# Nanobody substitutions against a bacterial short chain dehydrogenase

The target is a bacterial short chain dehydrogenase.

Target sequence: MDAFAAFVISERGTPQVLVNNAGIGRFNPLVDLSLADWDDTMGVNVRSLYLVTRAFLKGMLDAGTGTIVNIASLAGKNGVEGGTAYCASKHAVLGFSKALMLEVRKRGVRVVAVCPGSVATPFAEKGARVRHNRDRVLMAEDVAHAVLATLTASDRAMISELDIRPTNP

Starting nanobody (VHH) sequence: EVKLVESGGGLVQPGGSLRLSCAASGSTYPYVLLGWYRQTPGKQRDLVADIFIDGDTDYGDSVKGRFTISRDNTKNTVYLQMNSLKPEDTAVYYCYGFQINGRDYWGQGTQVTVSS

Backbone model:
């Protein structure tokens, strides 16, 4: 199933908020990581980010307002064993976000990267017992609260990059 | 099931015109990008034209000024008006669509042949 998801909040056809949630991970030692796994990771996490953002950016710029929230990962700032493609893709999300922010900030468009640590999956909660280590990972609602904080900052301020981590990993 | 179905291909003389259509069915998600690629035997698919949901377009260099892409968002249909056709335009033309949910789709292709 497709793991990329974008969410757009519009007012009268004008996009106000775009949330890009790109998040497949393919993990293996590099010698065992297939070209297909590499291409899927870069396609879903990076190419989709470009396509969706371009599709709505002109509308935000024309309106002189808008916020783009890109869900990256702490893997965009760190290495993870077995995560060469994943980490590369999440670093690219951060690079993309920083470059775009500089390009558009004077035109009233905010660009925010949110970098979560480990997040419990909703599928695991529905289809199996939640692991007894729930206290050591983030829940989806924790990430949603961080996103909300970036959207509700005053107009004079932009939370351009935010890490959210389990308190006790 | 999501399908992209091309129509309008065929045989035409140099200097002639064709209009390709591609209808998208089977999904409620918006297409943020619709477009056309073409492929000749032994080569990779090349971009012909694409059009974003906001109407912004890109064209391959060899077709600028001769081809025009348009879309009807109410019908989820993309069109390619091909004018001043040349033998070099002979190829299989594929419809391409990318949805806001991150999924993309290809059509089956339609042959365009430009020959005297």
């Amino acid at each position: 199933m497709d793991a990329f998801a974008a969410f757009v909040i519009s007012e009268r056809g004008t996009p106000q908020v775009l949330v890009n949630n790109a998040g497949i991970g393919r993990f293996n030692p590099l010698v065992d990581l297939s070209l297909a796994d590499w291409d899927d990771t870069m396609g879903v996490n990076v190419r989709s980010l470009y396509l969706v953002t371009r599709a709505f950016l002109k509308g935000m710029l024309d309106a002189g307002t808008g916020t783009i929230v890109n869900i990256a990962s702490l893997a965009g700032k760190n290495g993870v064993e077995g995560g060469t493609a994943y980490c590369a893709s999440k670093h690219a999300v951060l690079g993309f976000s920083k470059a775009l922010m500089l390009e558009v900030r004077k035109r009233g468009v905010r660009v925010v990267a949110v970098c979560p640590g480990s997040v419990a999956t909703p599928f695991a909660e529905k289809g199996a017992r939640v692991r007894h280590n729930r206290d050591r990972v983030l829940m989806a609602e924790d990430v949603a609260h961080a996103v909300l904080a970036t959207l509700t900052a005053s107009d004079r301020a932009m939370i351009s990059e935010l890490d959210i981590r389990p308190t006790n990993p | 099931e999501v399908k992209l179905v091309e129509s309008g291909g065929g045989l035409v003389q140099p200097g002639g015109s064709l209009r390709l259509s591609c209808a998208a069915s089977g999904s409620t998600y918006p297409y943020v990008l619709l477009g056309w690629y073409r492929q000749t035997p032994g080569k990779q698919r090349d971009l012909v034209a694409d059009i974003f949901i906001d109407g912004d377009t890109d064209y391959g260099d060899s077709v600028k000024g001769r081809f025009t892409i348009s879309r009807d968002n109410t019908k989820n249909t993309v069109y390619l008006q091909m004018n001043s056709l040349k033998p070099e335009d002979t190829a299989v033309y594929y419809c391409y669509g990318f949805q806001i949910n991150g999924r993309d789709y290809w059509g089956q292709g339609t042959q365009v042949t430009v020959s005297s």

All structures and effects on binding are computed predictions, with no experimental test behind them.

## CDR2 and the target helix around L51

The first mutant changes the binder (numbered sequentially along its chain) from F to V at position 52 and from N to T at position 101. The pair likely disfavors complex formation strongly compared with the starting design, which is the initial reference. Binder F52 rests against target L51, R54 and A55, while binder N101 only grazes target F4. The mutant cannot be placed reliably on the target, possibly because valine is too small to cover that patch.

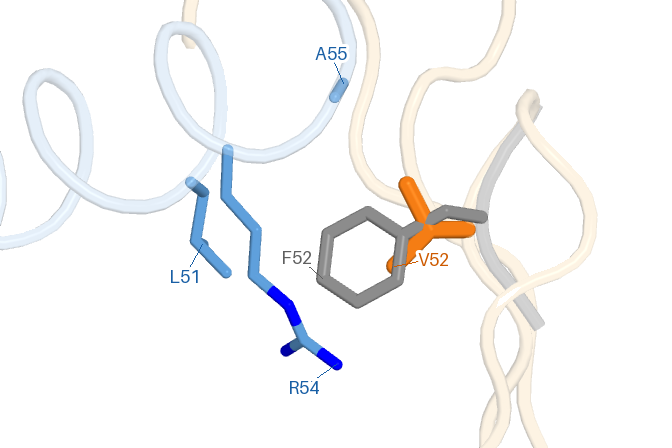
F to V at position 52 beside target L51, R54 and A55, with the old side chain gray, the new one orange and target residues blue. Here and below, any dashes link polar atoms that lie close in one sampled model; the text follows the consensus of the predictions, so the two can differ.

With F to Y at position 52 and N to M at position 101, predicted target engagement falls far below the reference. Tyrosine keeps the ring, yet no dependable binding mode emerges. Its hydroxyl may be costly to bury, although position 101 could also contribute.

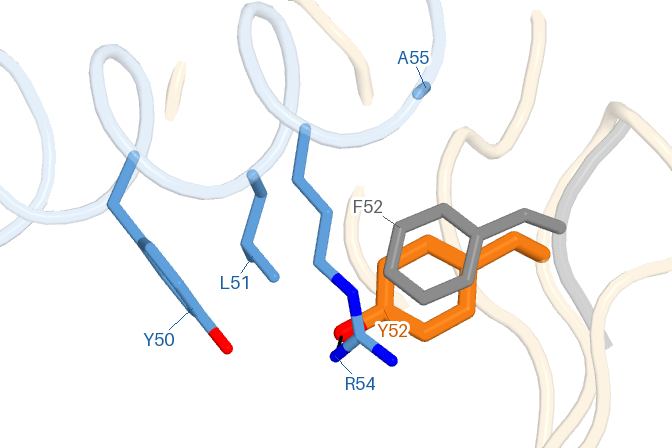
F to Y at position 52, with target Y50, L51, R54 and A55.

The mutant with V to W at position 32 and F to Q at position 52 is modelled as a severely compromised binder. In the reference, V32 of CDR1 lies against target A55 and F56. The mutant has no trustworthy placement: tryptophan may crowd that spot, while glutamine replaces a nonpolar ring with a polar amide.

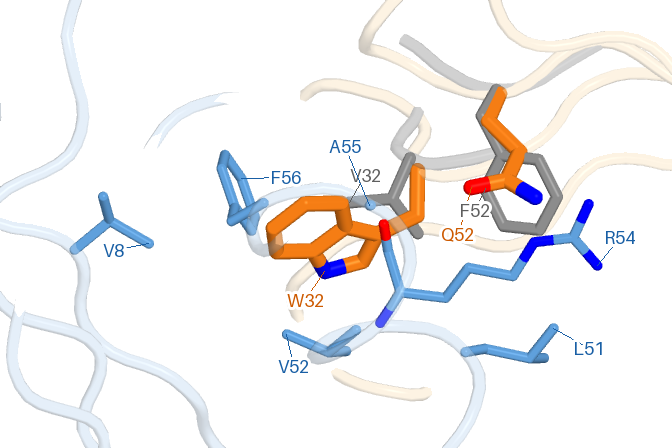
V to W at position 32 and F to Q at position 52, overlaid on the reference pose near target L51, R54, A55 and F56.

## CDR3 and the target's N-terminal segment

With G to M at position 102 and D to E at position 104, the binder is predicted to grip the target better. G102 merely brushes target F4 and S48, whereas M102 reaches target A3, F4, A5, A22, S48 and V52. E104 preserves the salt bridge to target R47, and binder I100 gains contact with target F7. A flexible nonpolar side chain filling empty space plausibly explains the gain, though neither substitution is tested alone. Both enter the new reference.

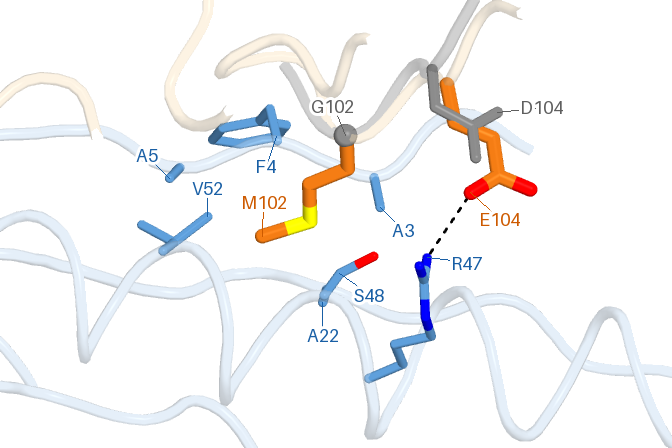
G to M at position 102 and D to E at position 104, with target A3, F4, A5, A22, R47, S48 and V52.

## Along the target surface from R47 to K58

For F to V at position 52 with Y to P at position 96, the computed effect on binding is strongly negative. The pair removes both the ring over target L51 and the hydrogen bond from binder Y96 to target R47, and no reliable complex results. Proline may also distort the backbone at the base of CDR3.

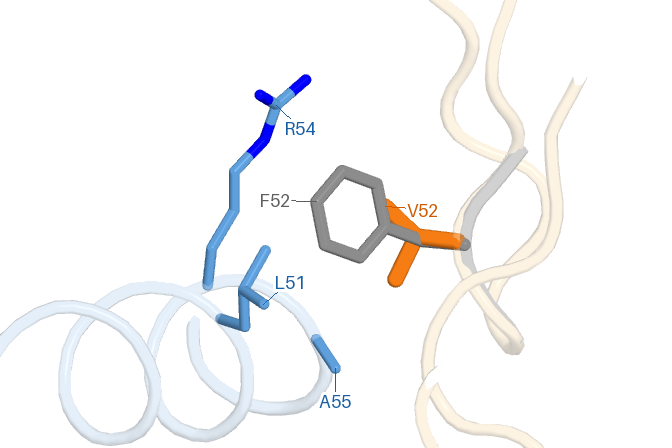
F to V at position 52, overlaid on the reference pose beside target L51, R54 and A55.

Modelled with the target, the mutant with D to I at position 54 and T to I at position 57 is seemingly a weaker binder. Binder D54 skims target A55 and K58, while I54 settles against target P15 and F56. Position 57 loses its faint contact with target R54, and binder F52 leaves target L51. The new packing may come at the expense of F52's fit, even though binder I100 gains a backbone hydrogen bond to target A5.

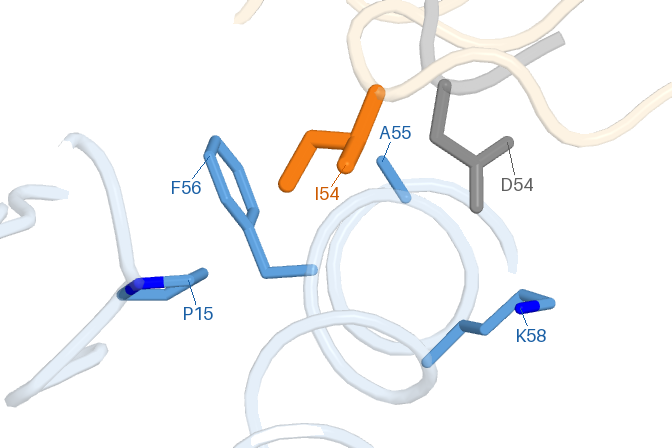
D to I at position 54, with target P15, A55, F56 and K58.

Combining L to V at position 33 with D to N at position 54 likely favors complex formation. Either residue at position 33 only grazes target L51. Binder N54, however, lies against target A55 and hydrogen bonds to its backbone, while binder D56 loses its salt bridge to target R54. An amide can donate a hydrogen bond where a carboxylate cannot, which may explain the gain, though the two substitutions are not separated. This mutant becomes the reference.

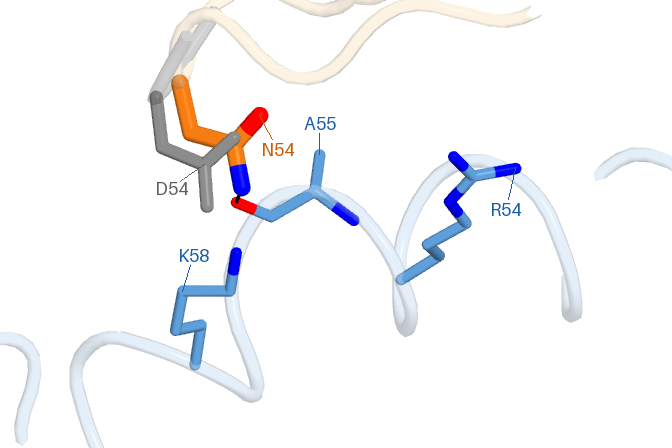
D to N at position 54, with target R54, A55 and K58.

With T to A at position 57 and R to S at position 103, expected target engagement is reduced relative to the reference. Position 57 stays at the fringe of target R54, and position 103 has no stable contact before or after. Binder I100 picks up target A6 and binder M102 loses target N20, but the contacts offer no clear explanation.

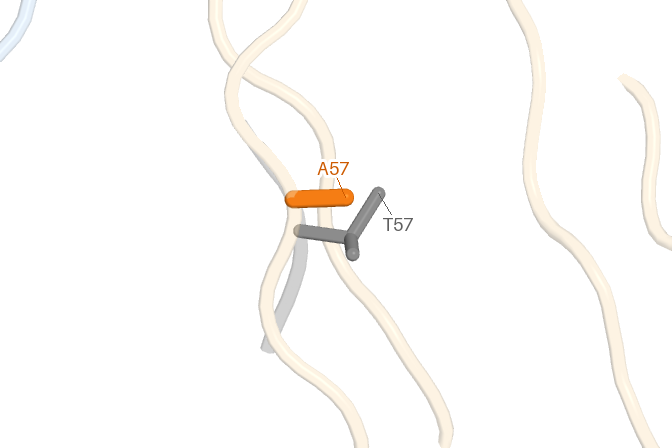
T to A at position 57, with no target residue near enough to be drawn.

## CDR3 and CDR2 on the nonpolar patch

The mutant with Y to F at position 96 and F to Y at position 98 behaves in the model as a compromised binder. F96 lacks the hydroxyl to bond with target R47. Binder F98 covers target S48, L51 and V52, whereas Y98 misses V52, and binder M102 slips from target N20. An added hydroxyl may fit poorly on this largely nonpolar surface.

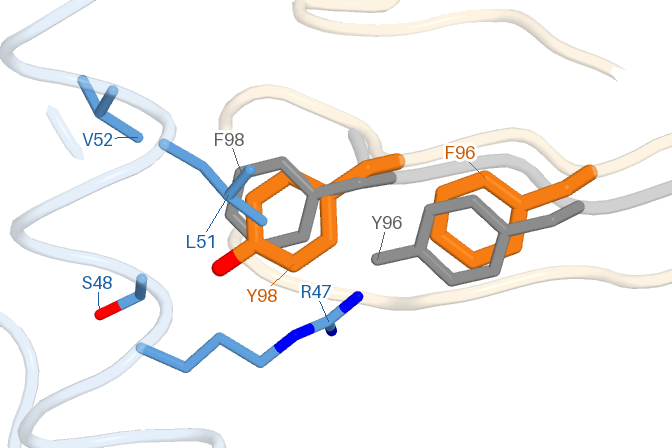
Y to F at position 96 and F to Y at position 98, with target R47, S48, L51 and V52.

With I to F at position 100 and N to Y at position 101, the binder is expected to grip the target far worse. I100 rests on target F56 and shares a backbone hydrogen bond with target A5. F100 touches target A6, V8 and F56 but lacks that bond, and Y101 now leans on A5. The two rings may displace the loop backbone, a cost their extra packing does not repay.

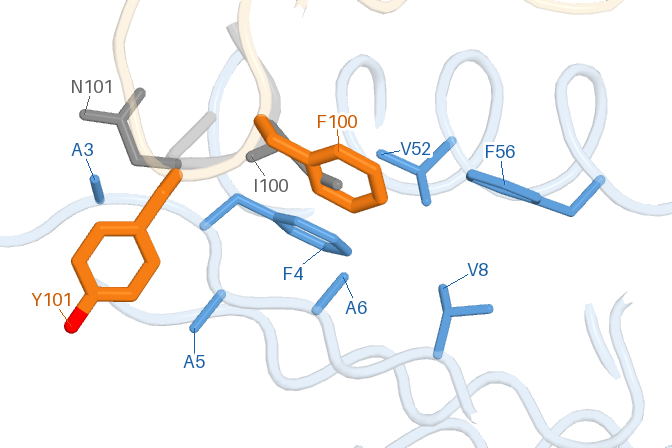
I to F at position 100 and N to Y at position 101, with target A5, A6, V8 and F56.

For D to E at position 58 with F to I at position 98, the predicted effect on binding is sharply negative. No convincing placement is found. Glutamate keeps the charge but may be too long for the salt bridge that binder D58 makes with target R54, and branched isoleucine may cover the helix less well than a flat ring.

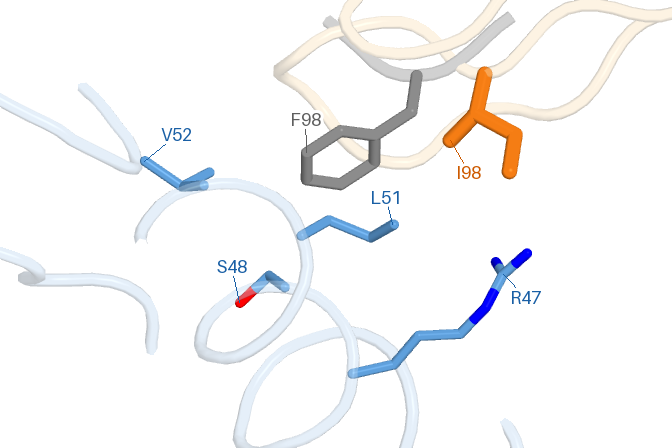
F to I at position 98, with target R47, S48, L51 and V52.

The mutant with F to L at position 52 and I to Y at position 100 is, as modelled, a much weaker binder. Its position on the target is too uncertain to assign contacts. Leucine may not replace the ring's reach across target L51, R54 and A55, and tyrosine may disturb the backbone pairing with target A5.

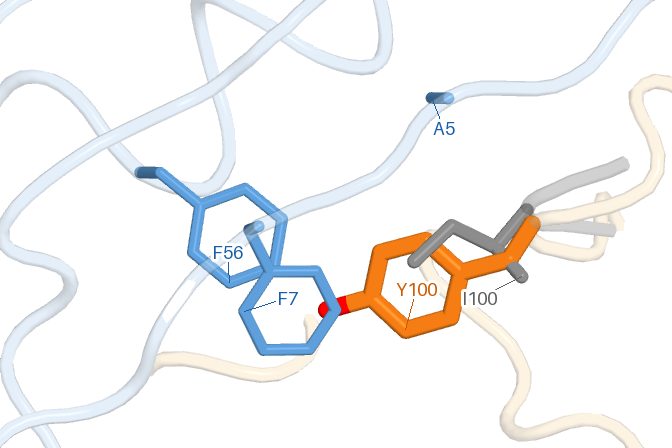
I to Y at position 100, with target A5, F7 and F56.

Pairing I to L at position 53 with F to L at position 98 likely disfavors complex formation by a wide margin. Position 53 moves from a light touch to firmer contact with target F56, but L98 retains only target L51, giving up S48 and V52. Binder V32 now reaches target V52, apparently without making up for the missing ring.

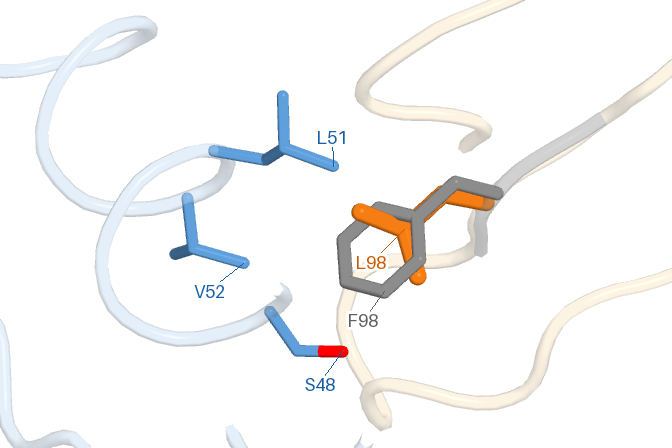
F to L at position 98, with target S48, L51 and V52.

With F to M at position 52 and N to W at position 101, computed target engagement is greatly reduced, and no reliable complex is obtained. Methionine lacks the flat face that F52 lays against the target helix. Tryptophan may also be too bulky where binder N101 just brushes target A3 and F4.

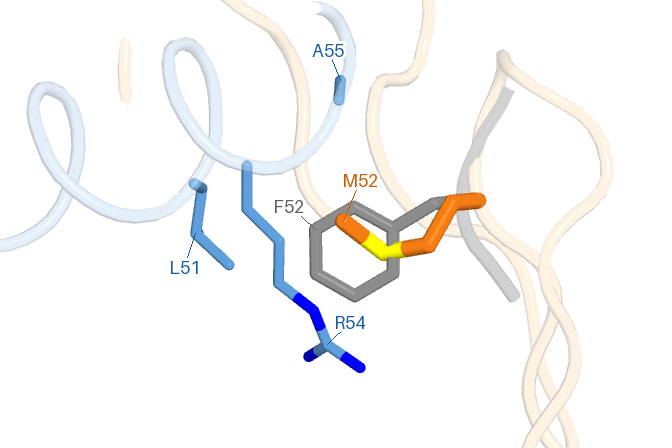
F to M at position 52, with target L51, R54 and A55.

## CDR3 between target R47 and A5

The mutant with T to R at position 57 and Y to H at position 96 is predicted to bind about as well as the reference, which stays unchanged. R57, like threonine, only skims target R54. H96 loses the hydrogen bond to target R47, while binder D56 regains its salt bridge to target R54. That hydrogen bond therefore seems dispensable, or at least open to compensation.

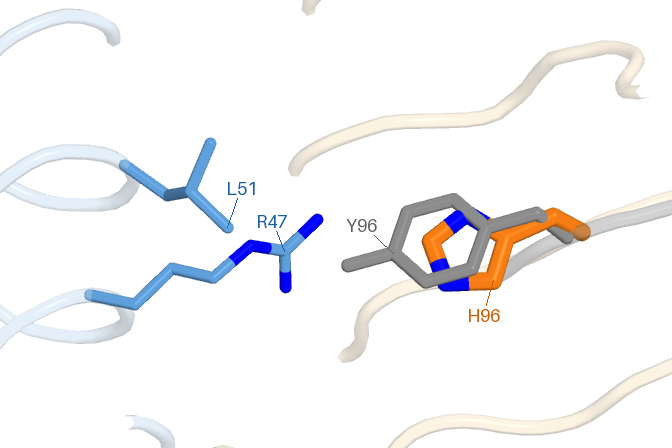
Y to H at position 96, with target R47 and L51.

With F to L at position 98 and M to L at position 102, the modelled binder grips the target far worse. L98 again holds only target L51. L102 keeps much of methionine's packing and adds target V52, but loses target A5 and N20, while binder I100 leaves target F56. Both leucines may lack the reach of the residues they replace.

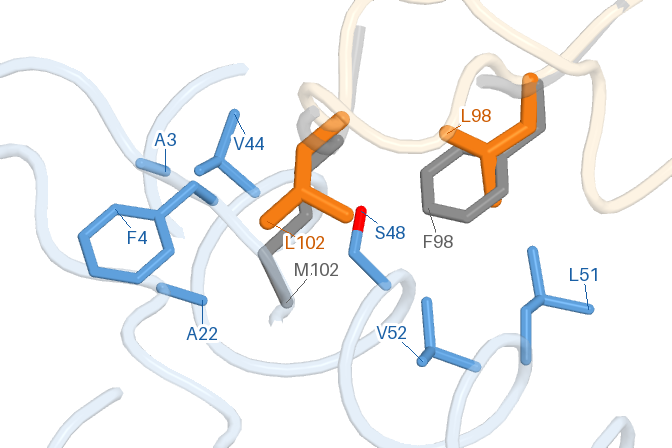
F to L at position 98 and M to L at position 102, with target A3, F4, A22, S48, L51 and V52.

For Y to F at position 96 with I to R at position 100, the expected effect on binding is negative. F96 forfeits the hydrogen bond to target R47. R100 keeps the backbone pairing with target A5 and adds another hydrogen bond there, but rests on target F7 instead of F56. The new polar contacts, including one from binder M102 to target S48, seemingly fail to offset these losses.

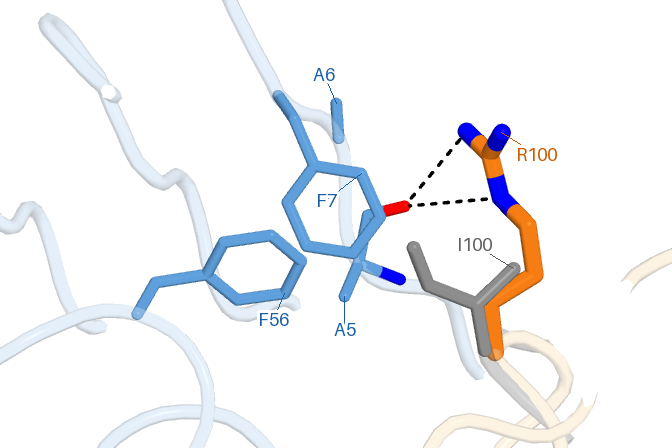
I to R at position 100, with target A5, A6, F7 and F56.

## The whole interface

The best design carries L to V at position 33, D to N at position 54, G to M at position 102 and D to E at position 104. It is predicted to bind far better than the start, with moderate confidence in its modelled interface.

Final sequence: EVKLVESGGGLVQPGGSLRLSCAASGSTYPYVVLGWYRQTPGKQRDLVADIFINGDTDYGDSVKGRFTISRDNTKNTVYLQMNSLKPEDTAVYYCYGFQINMREYWGQGTQVTVSS

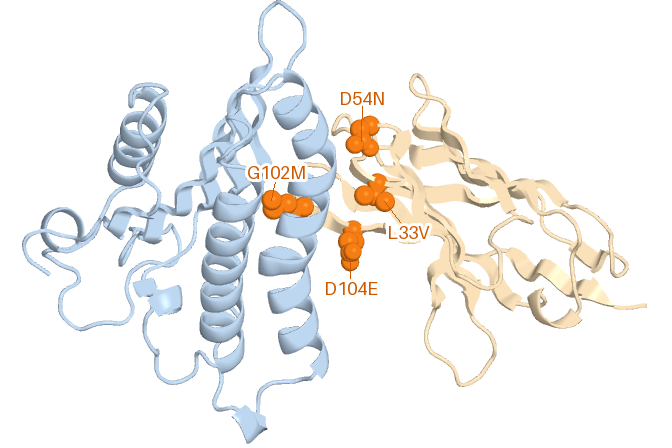
The final complex, with the target pale blue, the binder pale orange and side chains that differ from the start as orange spheres.

The predictions favor phenylalanine at binder positions 52 and 98, covering the target helix from S48 to A55. In CDR3 they also favor a long, flexible nonpolar residue such as methionine at 102, and isoleucine at 100, which touches target F56 while its backbone pairs with target A5.

Around this core, the preferred design uses polar side chains. Binder N54 bonds to the backbone of target A55, and acidic binder residues 56, 58 and 104 pair with target K58, R54 and R47, respectively. Binder Y96 also bonds to target R47, but appears more replaceable than the two phenylalanines.

The predictions argue against replacing binder F52 or F98, even with tyrosine or leucine, and against bulky rings at 100 and 101 or isoleucine at 54. Because every mutant carries two substitutions, these preferences for individual positions remain inferences.